Side-chain choices for a minibinder against a fructose-like transporter subunit

A binder for this site has to cover an oily helical surface while accommodating the charged and polar groups around it. Burying methionine, leucine and alanine is generally favorable, but taking water away from a glutamate or an exposed loop backbone has a cost unless the binder supplies a new partner. The target is the PTS fructose-like transporter subunit IIB from Bacillota, and the binder is a helical miniprotein of 89 residues. Every structure and every effect on binding described here is computed, not measured.

Target sequence: MKVVGITSCPSGVAHTYMAAEALKLSGQKLGIDVIIETQGGAGVENQLKQKDIDEAACVILVNDVALEGLDRFKGKKVLKMGVSDLIKKSDAVMKKIQDTFQ

Starting binder sequence: SMAEQVREIMEHLARRVERVAREVGVSARTARRMARIVRRKFSRALREGPADSPRVLKLISAAAIKAQQMKKSRDPEVARRIFRKFEAL

This is the structural model for those sequences.
């Protein structure tokens, strides 16, 4: 199973990276391939490839800030959540995705 | 755990600082020293407080912002000056 997402943070950079790493670690525990693009004050990193977007079961998008390039996800199942909630609840989020799409 | 996530972020940022420094012309030796300084500051902050402490969050944000500023500088002397501002935190 593959999941893609974008993390970003309106006030700084740290929560962007923390959420991205939290989701990747939670996915690893469940055997889910998680690929995260970061969009923040440090710029865009790990821009998602369209192939990975197309293969993904769903897309995780932060809802705290306007994200760039959302047209890439037209027709995809999207989970929206705040960056702080992604950090705190990444295990539960990934378990819910596993239960929903597997 | 939060501490595991912060260690992964720390390693990512240390590698990014080293990579960006080399891309803009900083010597390999100096770029490796920059990465060691980043790792040392994070290790100290994690020993002194929780992984989500204001100090840890400040260092994460500063490392990422300074790495981007170094990349945009396209100049090794400017990049070294930018990194010294991080080192002073």
């Amino acid at each position: 199973m593959k999941v893609v997402g974008i993390t970003s943070c309106p006030s700084g950079v740290a929560h962007t990276y923390m959420a991205a790493e939290a989701l990747k670690l939670s996915g690893q525990k469940l055997g889910i391939d998680v690929i995260i693009e970061t969009q923040g004050g440090a710029g865009v990193e790990n821009q998602l490839k369209q192939k990975d977007i197309d293969e993904a079961a769903c897309v995780i998008l932060v809802n705290d800030v306007a994200l760039e390039g959302l047209d890439r996800f037209k027709g995809k199942k999207v989970l929206k959540m705040g960056v702080s909630d992604l950090i705190k609840k990444s295990d539960a989020v990934m378990k819910k995705i596993q239960d929903t799409f597997q | 755990s939060m501490a595991e996530q912060v260690r992964e972020i720390m390693e990512h940022l240390a590698r990014r600082v080293e990579r960006v420094a080399r891309e803009v012309g900083v010597s390999a030796r100096t770029a490796r020293r920059m990465a060691r300084i980043v790792r040392r500051k994070f290790s100290r902050a994690l020993r002194e407080g929780p992984a989500d402490s204001p100090r840890v969050l400040k260092l994460i944000s500063a490392a990422a912002i300074k790495a981007q500023q170094m990349k945009k500088s396209r100049d090794p002397e400017v990049a070294r000056r930018i990194f010294r501002k991080f080192e002073a935190l």

On the target, V13, A14, Y17, M18, E21, A22, K24, L25 and Q28 line a helix, and A42, G43 and E45 lie in a neighboring loop. The binder meets them with its first helix, from M2 to R16, and its third, from L57 to Q68. Each round mutates the current lead, meaning the best design so far, and is judged against it.

Round 1 makes E8Q, which is predicted to improve binding greatly. In the starting design, this glutamate on the binder's first helix sits close to target E21, bringing negative charges together. Glutamine has nearly the same shape without the charge and rests against E21, so relief of repulsion is the likely explanation. Binder E4 also gains contact with target L25, and binder I60 with target Y17. E8Q is carried forward.

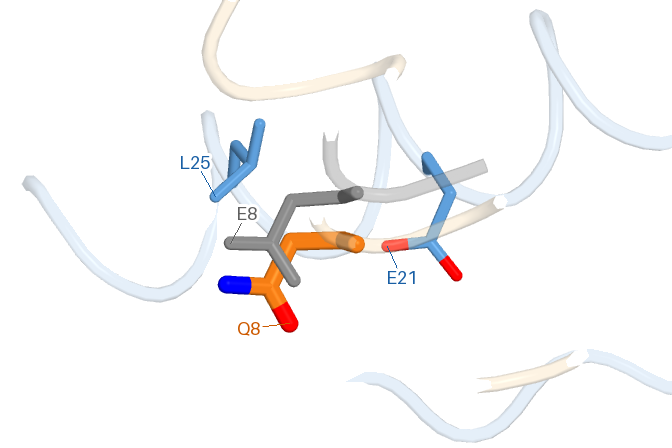
E8Q, with the old side chain in gray, the new one in orange, and target E21 and L25 in blue. The close-ups each come from a single predicted structure, whose polar contacts are dashed; the text counts only contacts that most of the models share.

Round 2 tries I60P/Q68M, and predicted binding is sharply reduced. In the current lead's third helix, I60 lies against target A14 and Y17, and Q68 against target A42. The variant cannot be placed reliably on the target, so its contacts are unknown. Proline is the likelier culprit because it lacks the backbone hydrogen that a helix needs, although the pairing leaves this unproven.

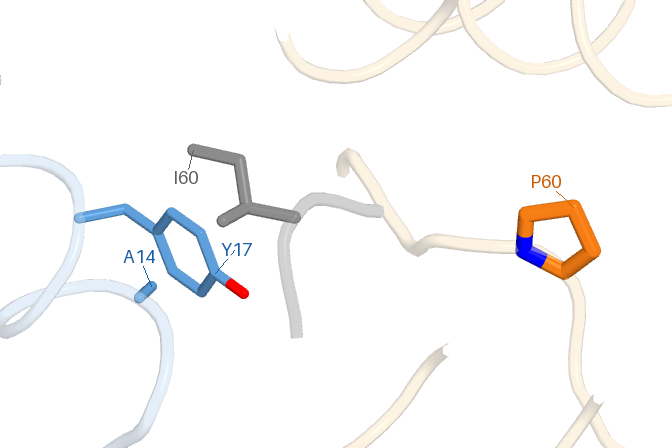
I60P, overlaid on the earlier design's pose, with target A14 and Y17.

In round 3, I9Y is predicted to be very harmful. Binder I9 occupies the middle of the interface, touching target Y17, M18 and E21. No dependable complex emerges with tyrosine, whose long ring and polar tip probably do not fit a space that suits a compact hydrocarbon.

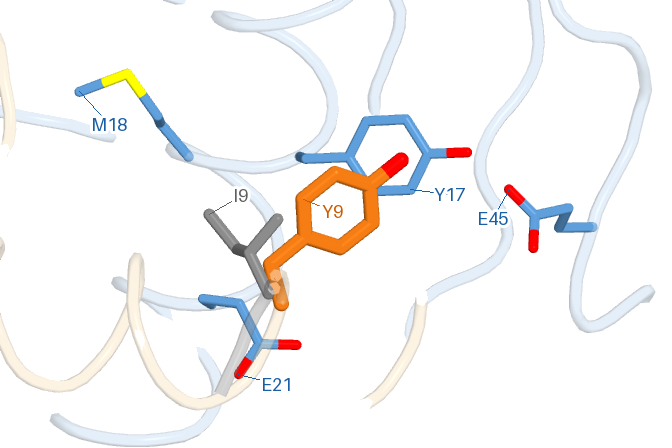
I9Y, overlaid on the earlier design's pose, with target Y17, M18, E21 and E45.

Round 4 introduces Q68Y, and the variant is predicted to bind better. At this end of the third helix, glutamine touches target A42, whereas tyrosine extends over target G43 as well. Such small residues leave the loop backbone accessible, and a flat ring plausibly covers it better than a thin, flexible chain. Q68Y joins E8Q in the current lead.

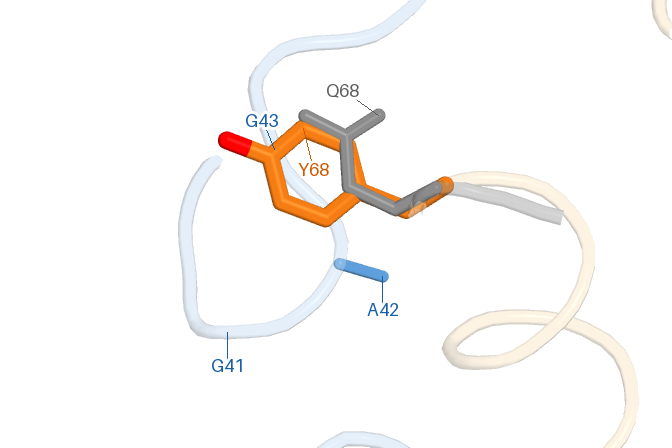
Q68Y beside target G41, A42 and G43.

Round 5 tests A64I, which is predicted to impair binding severely. Binder A64, a helical turn from Y68, sets its methyl group against target Y17. With isoleucine, the binder has no trustworthy placement. A larger hydrophobic group helps only where there is room, and a branched one here may hold the two surfaces apart.

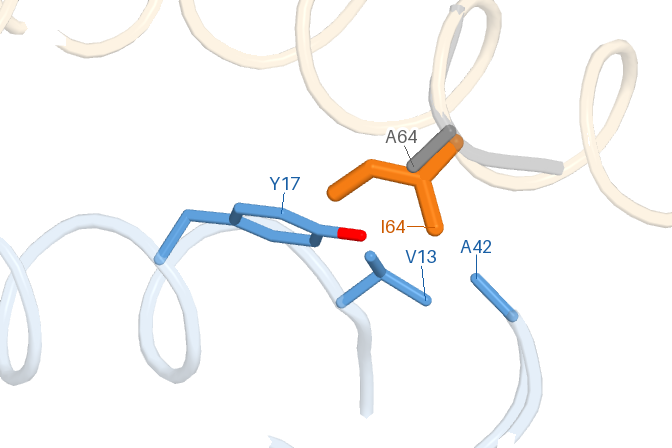
A64I, overlaid on the earlier design's pose, with target V13, Y17 and A42.

With Q5I in round 6, predicted binding is improved. The glutamine, early in the first helix, lies against target E21, A22 and L25. Isoleucine keeps A22 and L25 and exchanges E21 for target M18. Its partners are now all nonpolar, which probably favors a hydrocarbon over an amide that must shed water. The current lead becomes Q5I/E8Q/Q68Y.

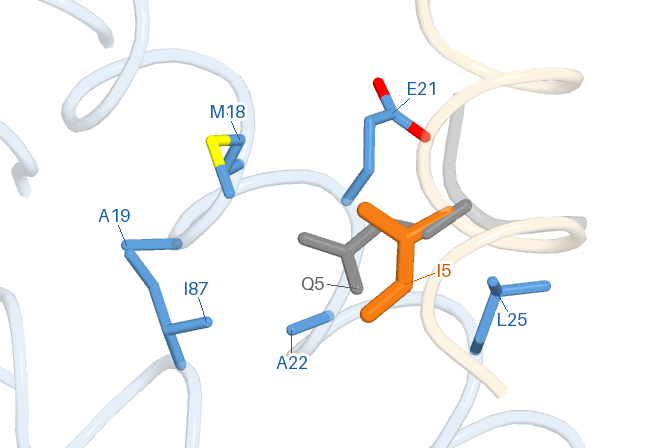
Q5I among target M18, E21, A22 and L25.

Round 7 combines I9P/A64I, and the result is predicted to bind far worse. Both original residues touch target Y17, and binder I9 also reaches target M18 and E21. The variant yields no reliable bound arrangement. Proline may well distort the first helix, but A64I is already damaging alone, so the cost of I9P cannot be read from this pair.

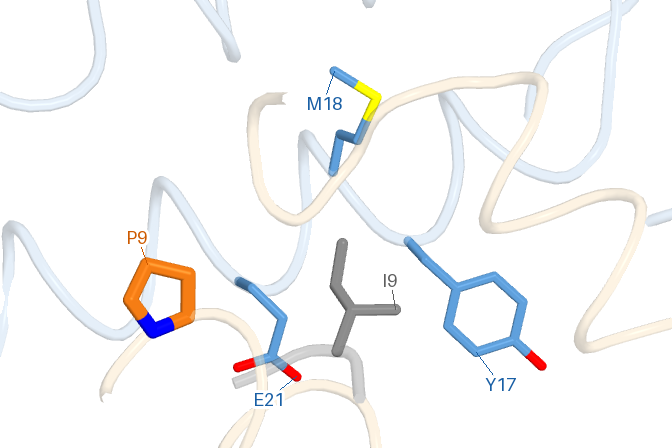
I9P, overlaid on the earlier design's pose, with target Y17, M18 and E21.

Round 8 makes H12R, which is predicted to be strongly harmful. Binder H12, on the first helix, leans on target Y17 and hydrogen bonds to target E45. Arginine gives these up for a salt bridge to target E21, which also brings it near the positive charge of target K24. Although binder I5 gains contact with E21, binder R16 loses its hydrogen bond to the target A42 backbone and its packing against E45. The new salt bridge apparently cannot repay the repulsion and the looser hold on the loop.

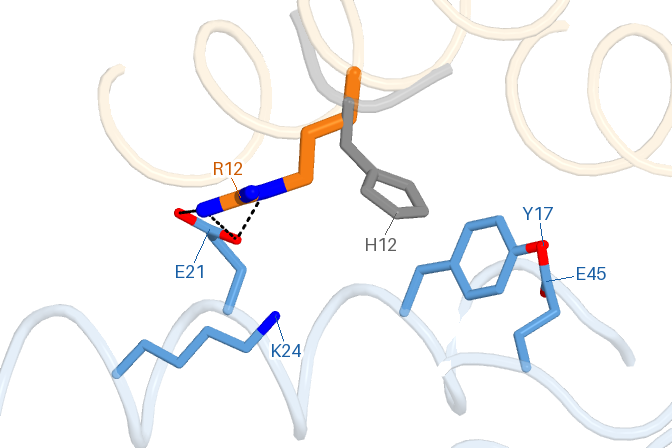
H12R with target Y17, E21, K24 and E45.

In round 9, A64S is predicted to impair binding greatly. Serine keeps alanine's contact with target Y17 and adds a hydrogen bond to it. However, binder R16 loses its hydrogen bonds to Y17 and the target A42 backbone, and binder I5 leaves target M18. The serine may compete with R16 for the tyrosine hydroxyl, so a new hydrogen bond has to be weighed against those it displaces.

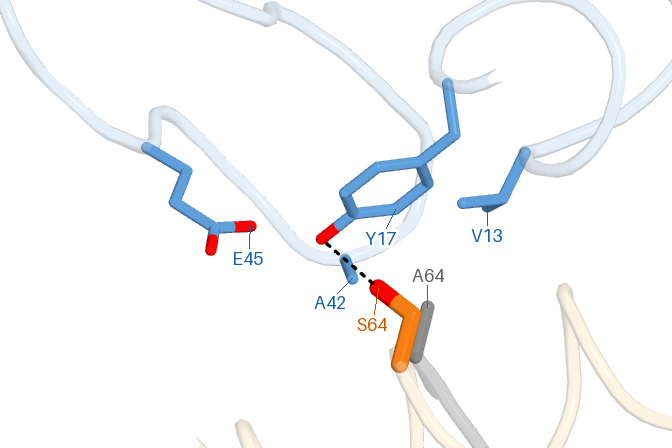
A64S with target V13, Y17, A42 and E45.

Round 10 pairs I5L/L13F, and predicted binding is much reduced. Leucine at position 5 keeps target M18 and A22 but trades target L25 for E21. Phenylalanine at position 13, farther along the first helix, touches target Y17 as leucine does. Binder Q8 gains a hydrogen bond to E21 and binder I60 reaches M18, yet binder I9 loses Y17, and binder R16 no longer bonds to Y17 or the target A42 backbone. The larger ring may disturb the arrangement around Y17, though neither mutation is tested alone.

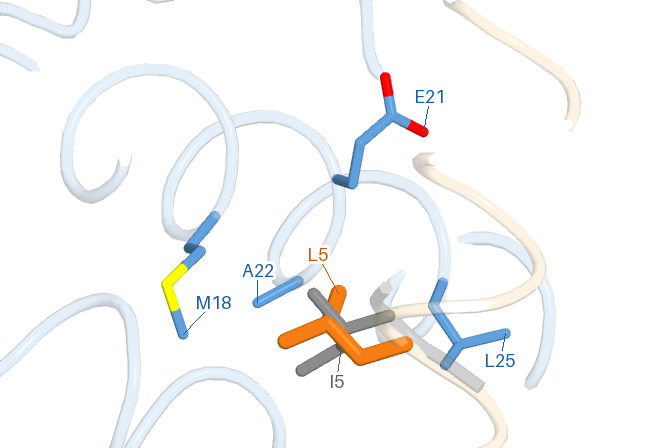
I5L with target M18, E21, A22 and L25.

Round 11 tries H12R/Y68E, and predicted binding is essentially unchanged. This time arginine preserves histidine's contact with target Y17, forms salt bridges with target E21 and E45, and hydrogen bonds to target T38, while still lying near target K24. Glutamate at position 68 covers target A42 and G43, as tyrosine does. Keeping Y17 and E45 may be why arginine fares better than in round 8, but the contacts do not show how Y68E would bring that about. Neither mutation is kept.

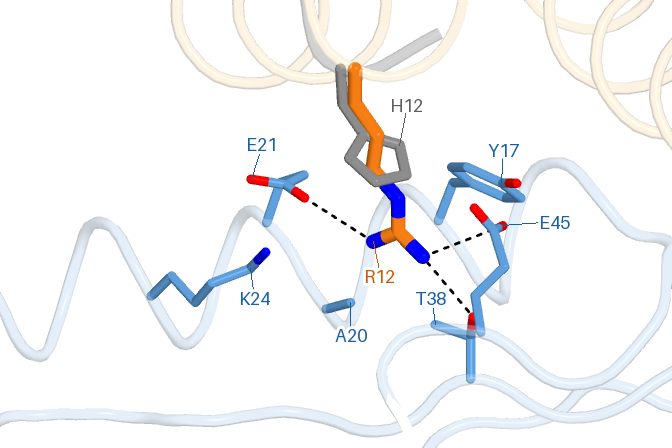
H12R with target Y17, E21, K24, T38 and E45.

In round 12, the I5M/H12Y variant is predicted to bind much worse. Tyrosine reproduces histidine's contact with target Y17 and its hydrogen bond to target E45. Methionine, like leucine before it, holds target M18 and A22 but touches target E21 in place of L25, and binder E4 and Q8 lose L25 too. Uncovering that leucine is a plausible cost, although the added bulk at position 12 could also contribute.

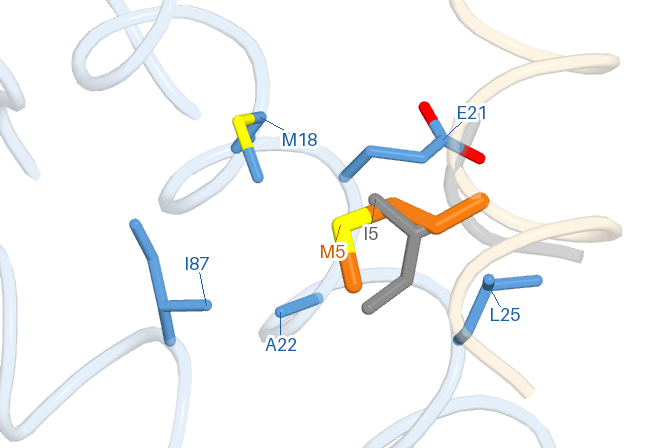
I5M with target M18, E21, A22, L25 and I87.

Round 13 introduces M2L/L13Y, a pair predicted to be very harmful. In the current lead, M2 at the start of the first helix rests on target M18, and L13 on target Y17. The new leucine only grazes target M18 and I87, and the new tyrosine scarcely meets target Y17 and E45. Binder I60 gains M18, but binder H12 loses its contact with Y17, binder R16 its hydrogen bond to that residue, and binder E4 its contact with target L25. As in round 10, a ring at position 13 accompanies disruption around Y17, without being isolated as the cause.

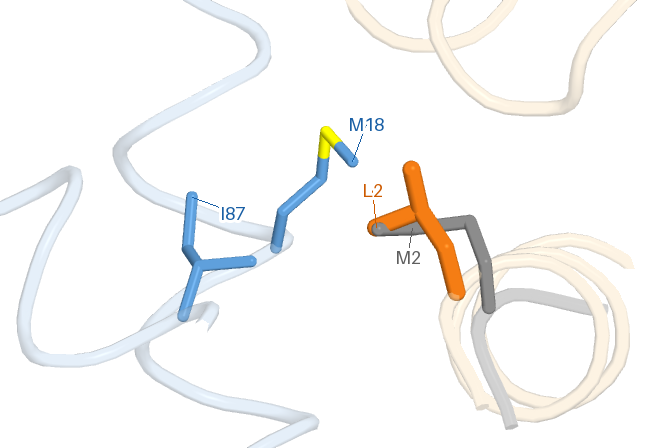
M2L with target M18 and I87.

Round 14 tests I9E/Y68F, which is predicted to impair binding severely. Binder I9 normally meets target Y17, M18 and E21, and binder Y68 meets target A42 and G43, but the variant's placement is too uncertain to interpret. Y68F removes only a hydroxyl. Suspicion therefore falls on I9E, which would put a negative charge in a largely nonpolar spot beside another glutamate.

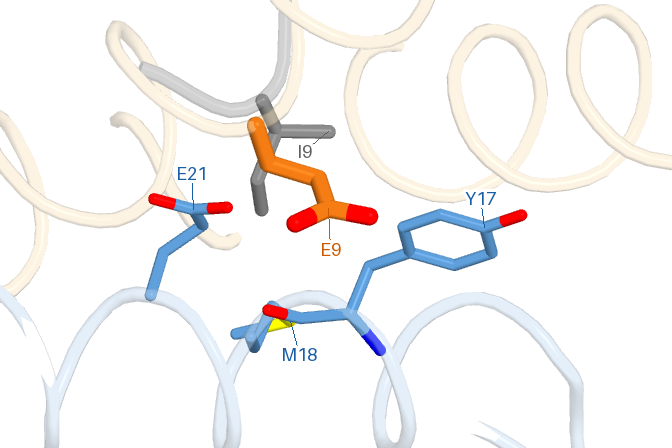
I9E, overlaid on the earlier design's pose, with target Y17, M18 and E21.

Round 15 combines Q8R/A64G, and the pair is predicted to be helpful. Binder Q8 touches target E21 and L25, whereas arginine lies along E21, forms a salt bridge with it and hydrogen bonds to target Q28. Glycine gives up alanine's packing against target Y17 and only brushes that residue and target A42. Charge pairing is an attractive explanation that agrees with round 1, but extra room at position 64 may matter too, and the credit cannot be divided. Both mutations enter the current lead.

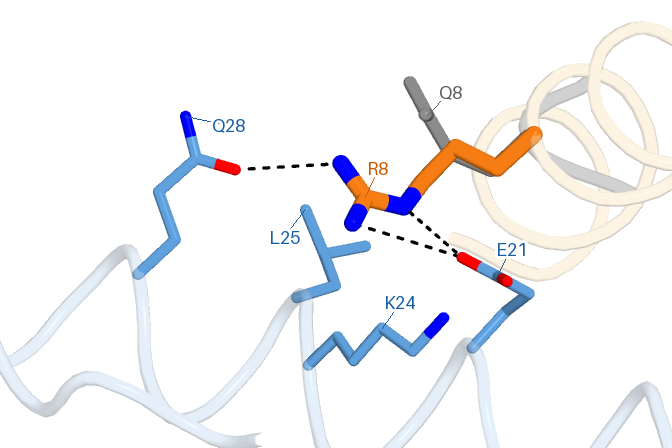
Q8R with target E21, K24, L25 and Q28.

With R16F in round 16, predicted binding is reduced. From the first helix, binder R16 links the target's helix and loop, hydrogen bonding to Y17 and the A42 backbone while lying against E45 in a salt bridge. Phenylalanine retains only the packing on target E45. It offers neither charge nor hydrogen bond donors, which probably accounts for the loss.

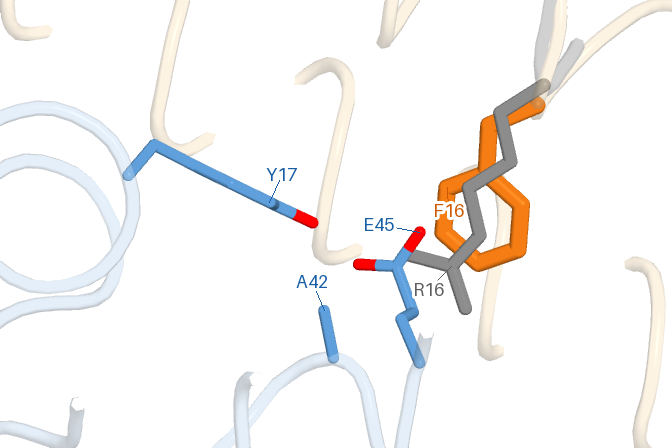
R16F with target Y17, A42 and E45.

Round 17 makes H12M, and the variant is predicted to bind worse. Methionine still touches target Y17 but lacks histidine's hydrogen bond to target E45. Binder R16 also loses its bond to the target A42 backbone, and binder I65 parts from target V13. Nonpolar contact seems to do only part of histidine's job.

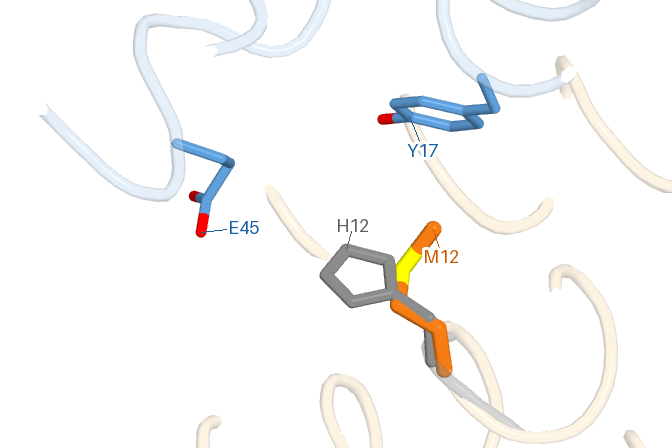
H12M with target Y17 and E45.

In round 18, R16P/Y68A is predicted to be highly harmful. Binder R16 supplies polar bonds to target Y17, A42 and E45, and binder Y68 covers target A42 and G43. No credible complex is obtained with both replaced. The pair probably weakens the hold on the loop from both binder helices, and proline may also bend the first.

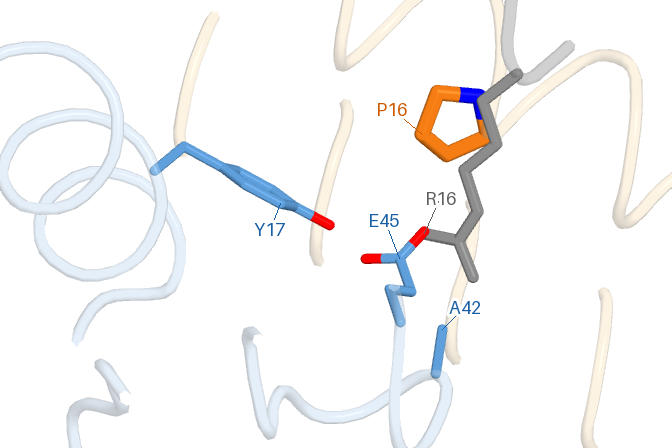
R16P, overlaid on the earlier design's pose, with target Y17, A42 and E45.

Round 19 tries H12F, and predicted binding is greatly reduced. Phenylalanine touches target Y17 and E45 but cannot make histidine's hydrogen bond to the latter. Pressing a nonpolar ring against a carboxylate is likely to be costly, and a new salt bridge from binder R19 to target E45 does not make up the difference.

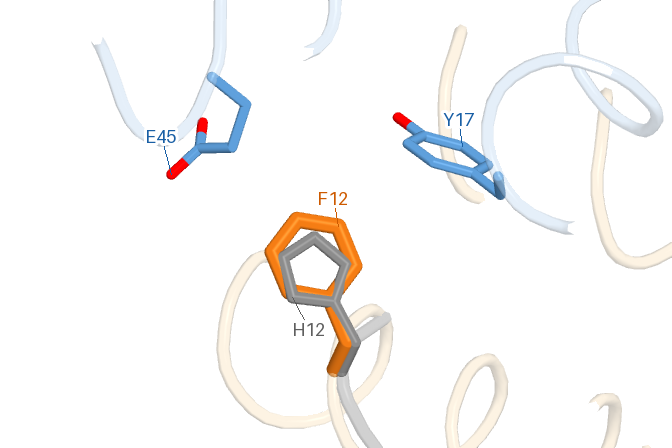
H12F with target Y17 and E45.

The best design overall is the lead from round 15, which differs from the start by Q5I/E8R/A64G/Q68Y. It is predicted to bind far better than the starting design, and its interface is modelled with confidence.

Final binder sequence: SMAEIVRRIMEHLARRVERVAREVGVSARTARRMARIVRRKFSRALREGPADSPRVLKLISAAGIKAYQMKKSRDPEVARRIFRKFEAL

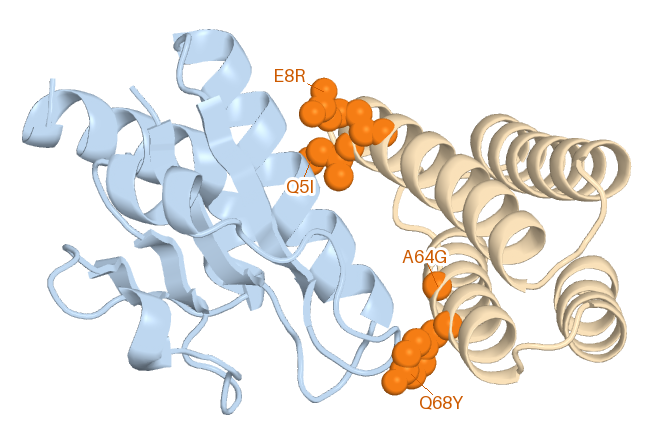
The whole final complex, with the target in pale blue, the binder in pale orange and the side chains that differ from the start as orange spheres.

The predictions favor a binder that lays closely fitting aliphatic side chains along the target helix. Binder I9 and L13 meet target Y17, binder M2 and I5 cover target M18, and binder L57, I60 and I65 extend the patch over target A14 and V13, where binder S61 bonds to the A14 backbone. Isoleucine does better than glutamine at position 5, while leucine and methionine there appear only in pairs that fare poorly. Binder position 64 is best kept to alanine or glycine.

Around that core, the predictions favor specific polar partners. Binder position 8 should be neutral or positive opposite target E21. Histidine at 12 and arginine at 16 each engage both target Y17 and E45, and no single replacement tried matches either. Tyrosine at 68 improves on glutamine over target A42 and G43, although glutamate is tolerated there alongside H12R. The changes to avoid are a negative charge near target E21, a bulky ring at binder position 9, isoleucine or serine at 64, and nonpolar residues at 12 or 16. On the weaker evidence of paired mutations, the predictions also disfavor rings at 13 and proline within either contacting helix.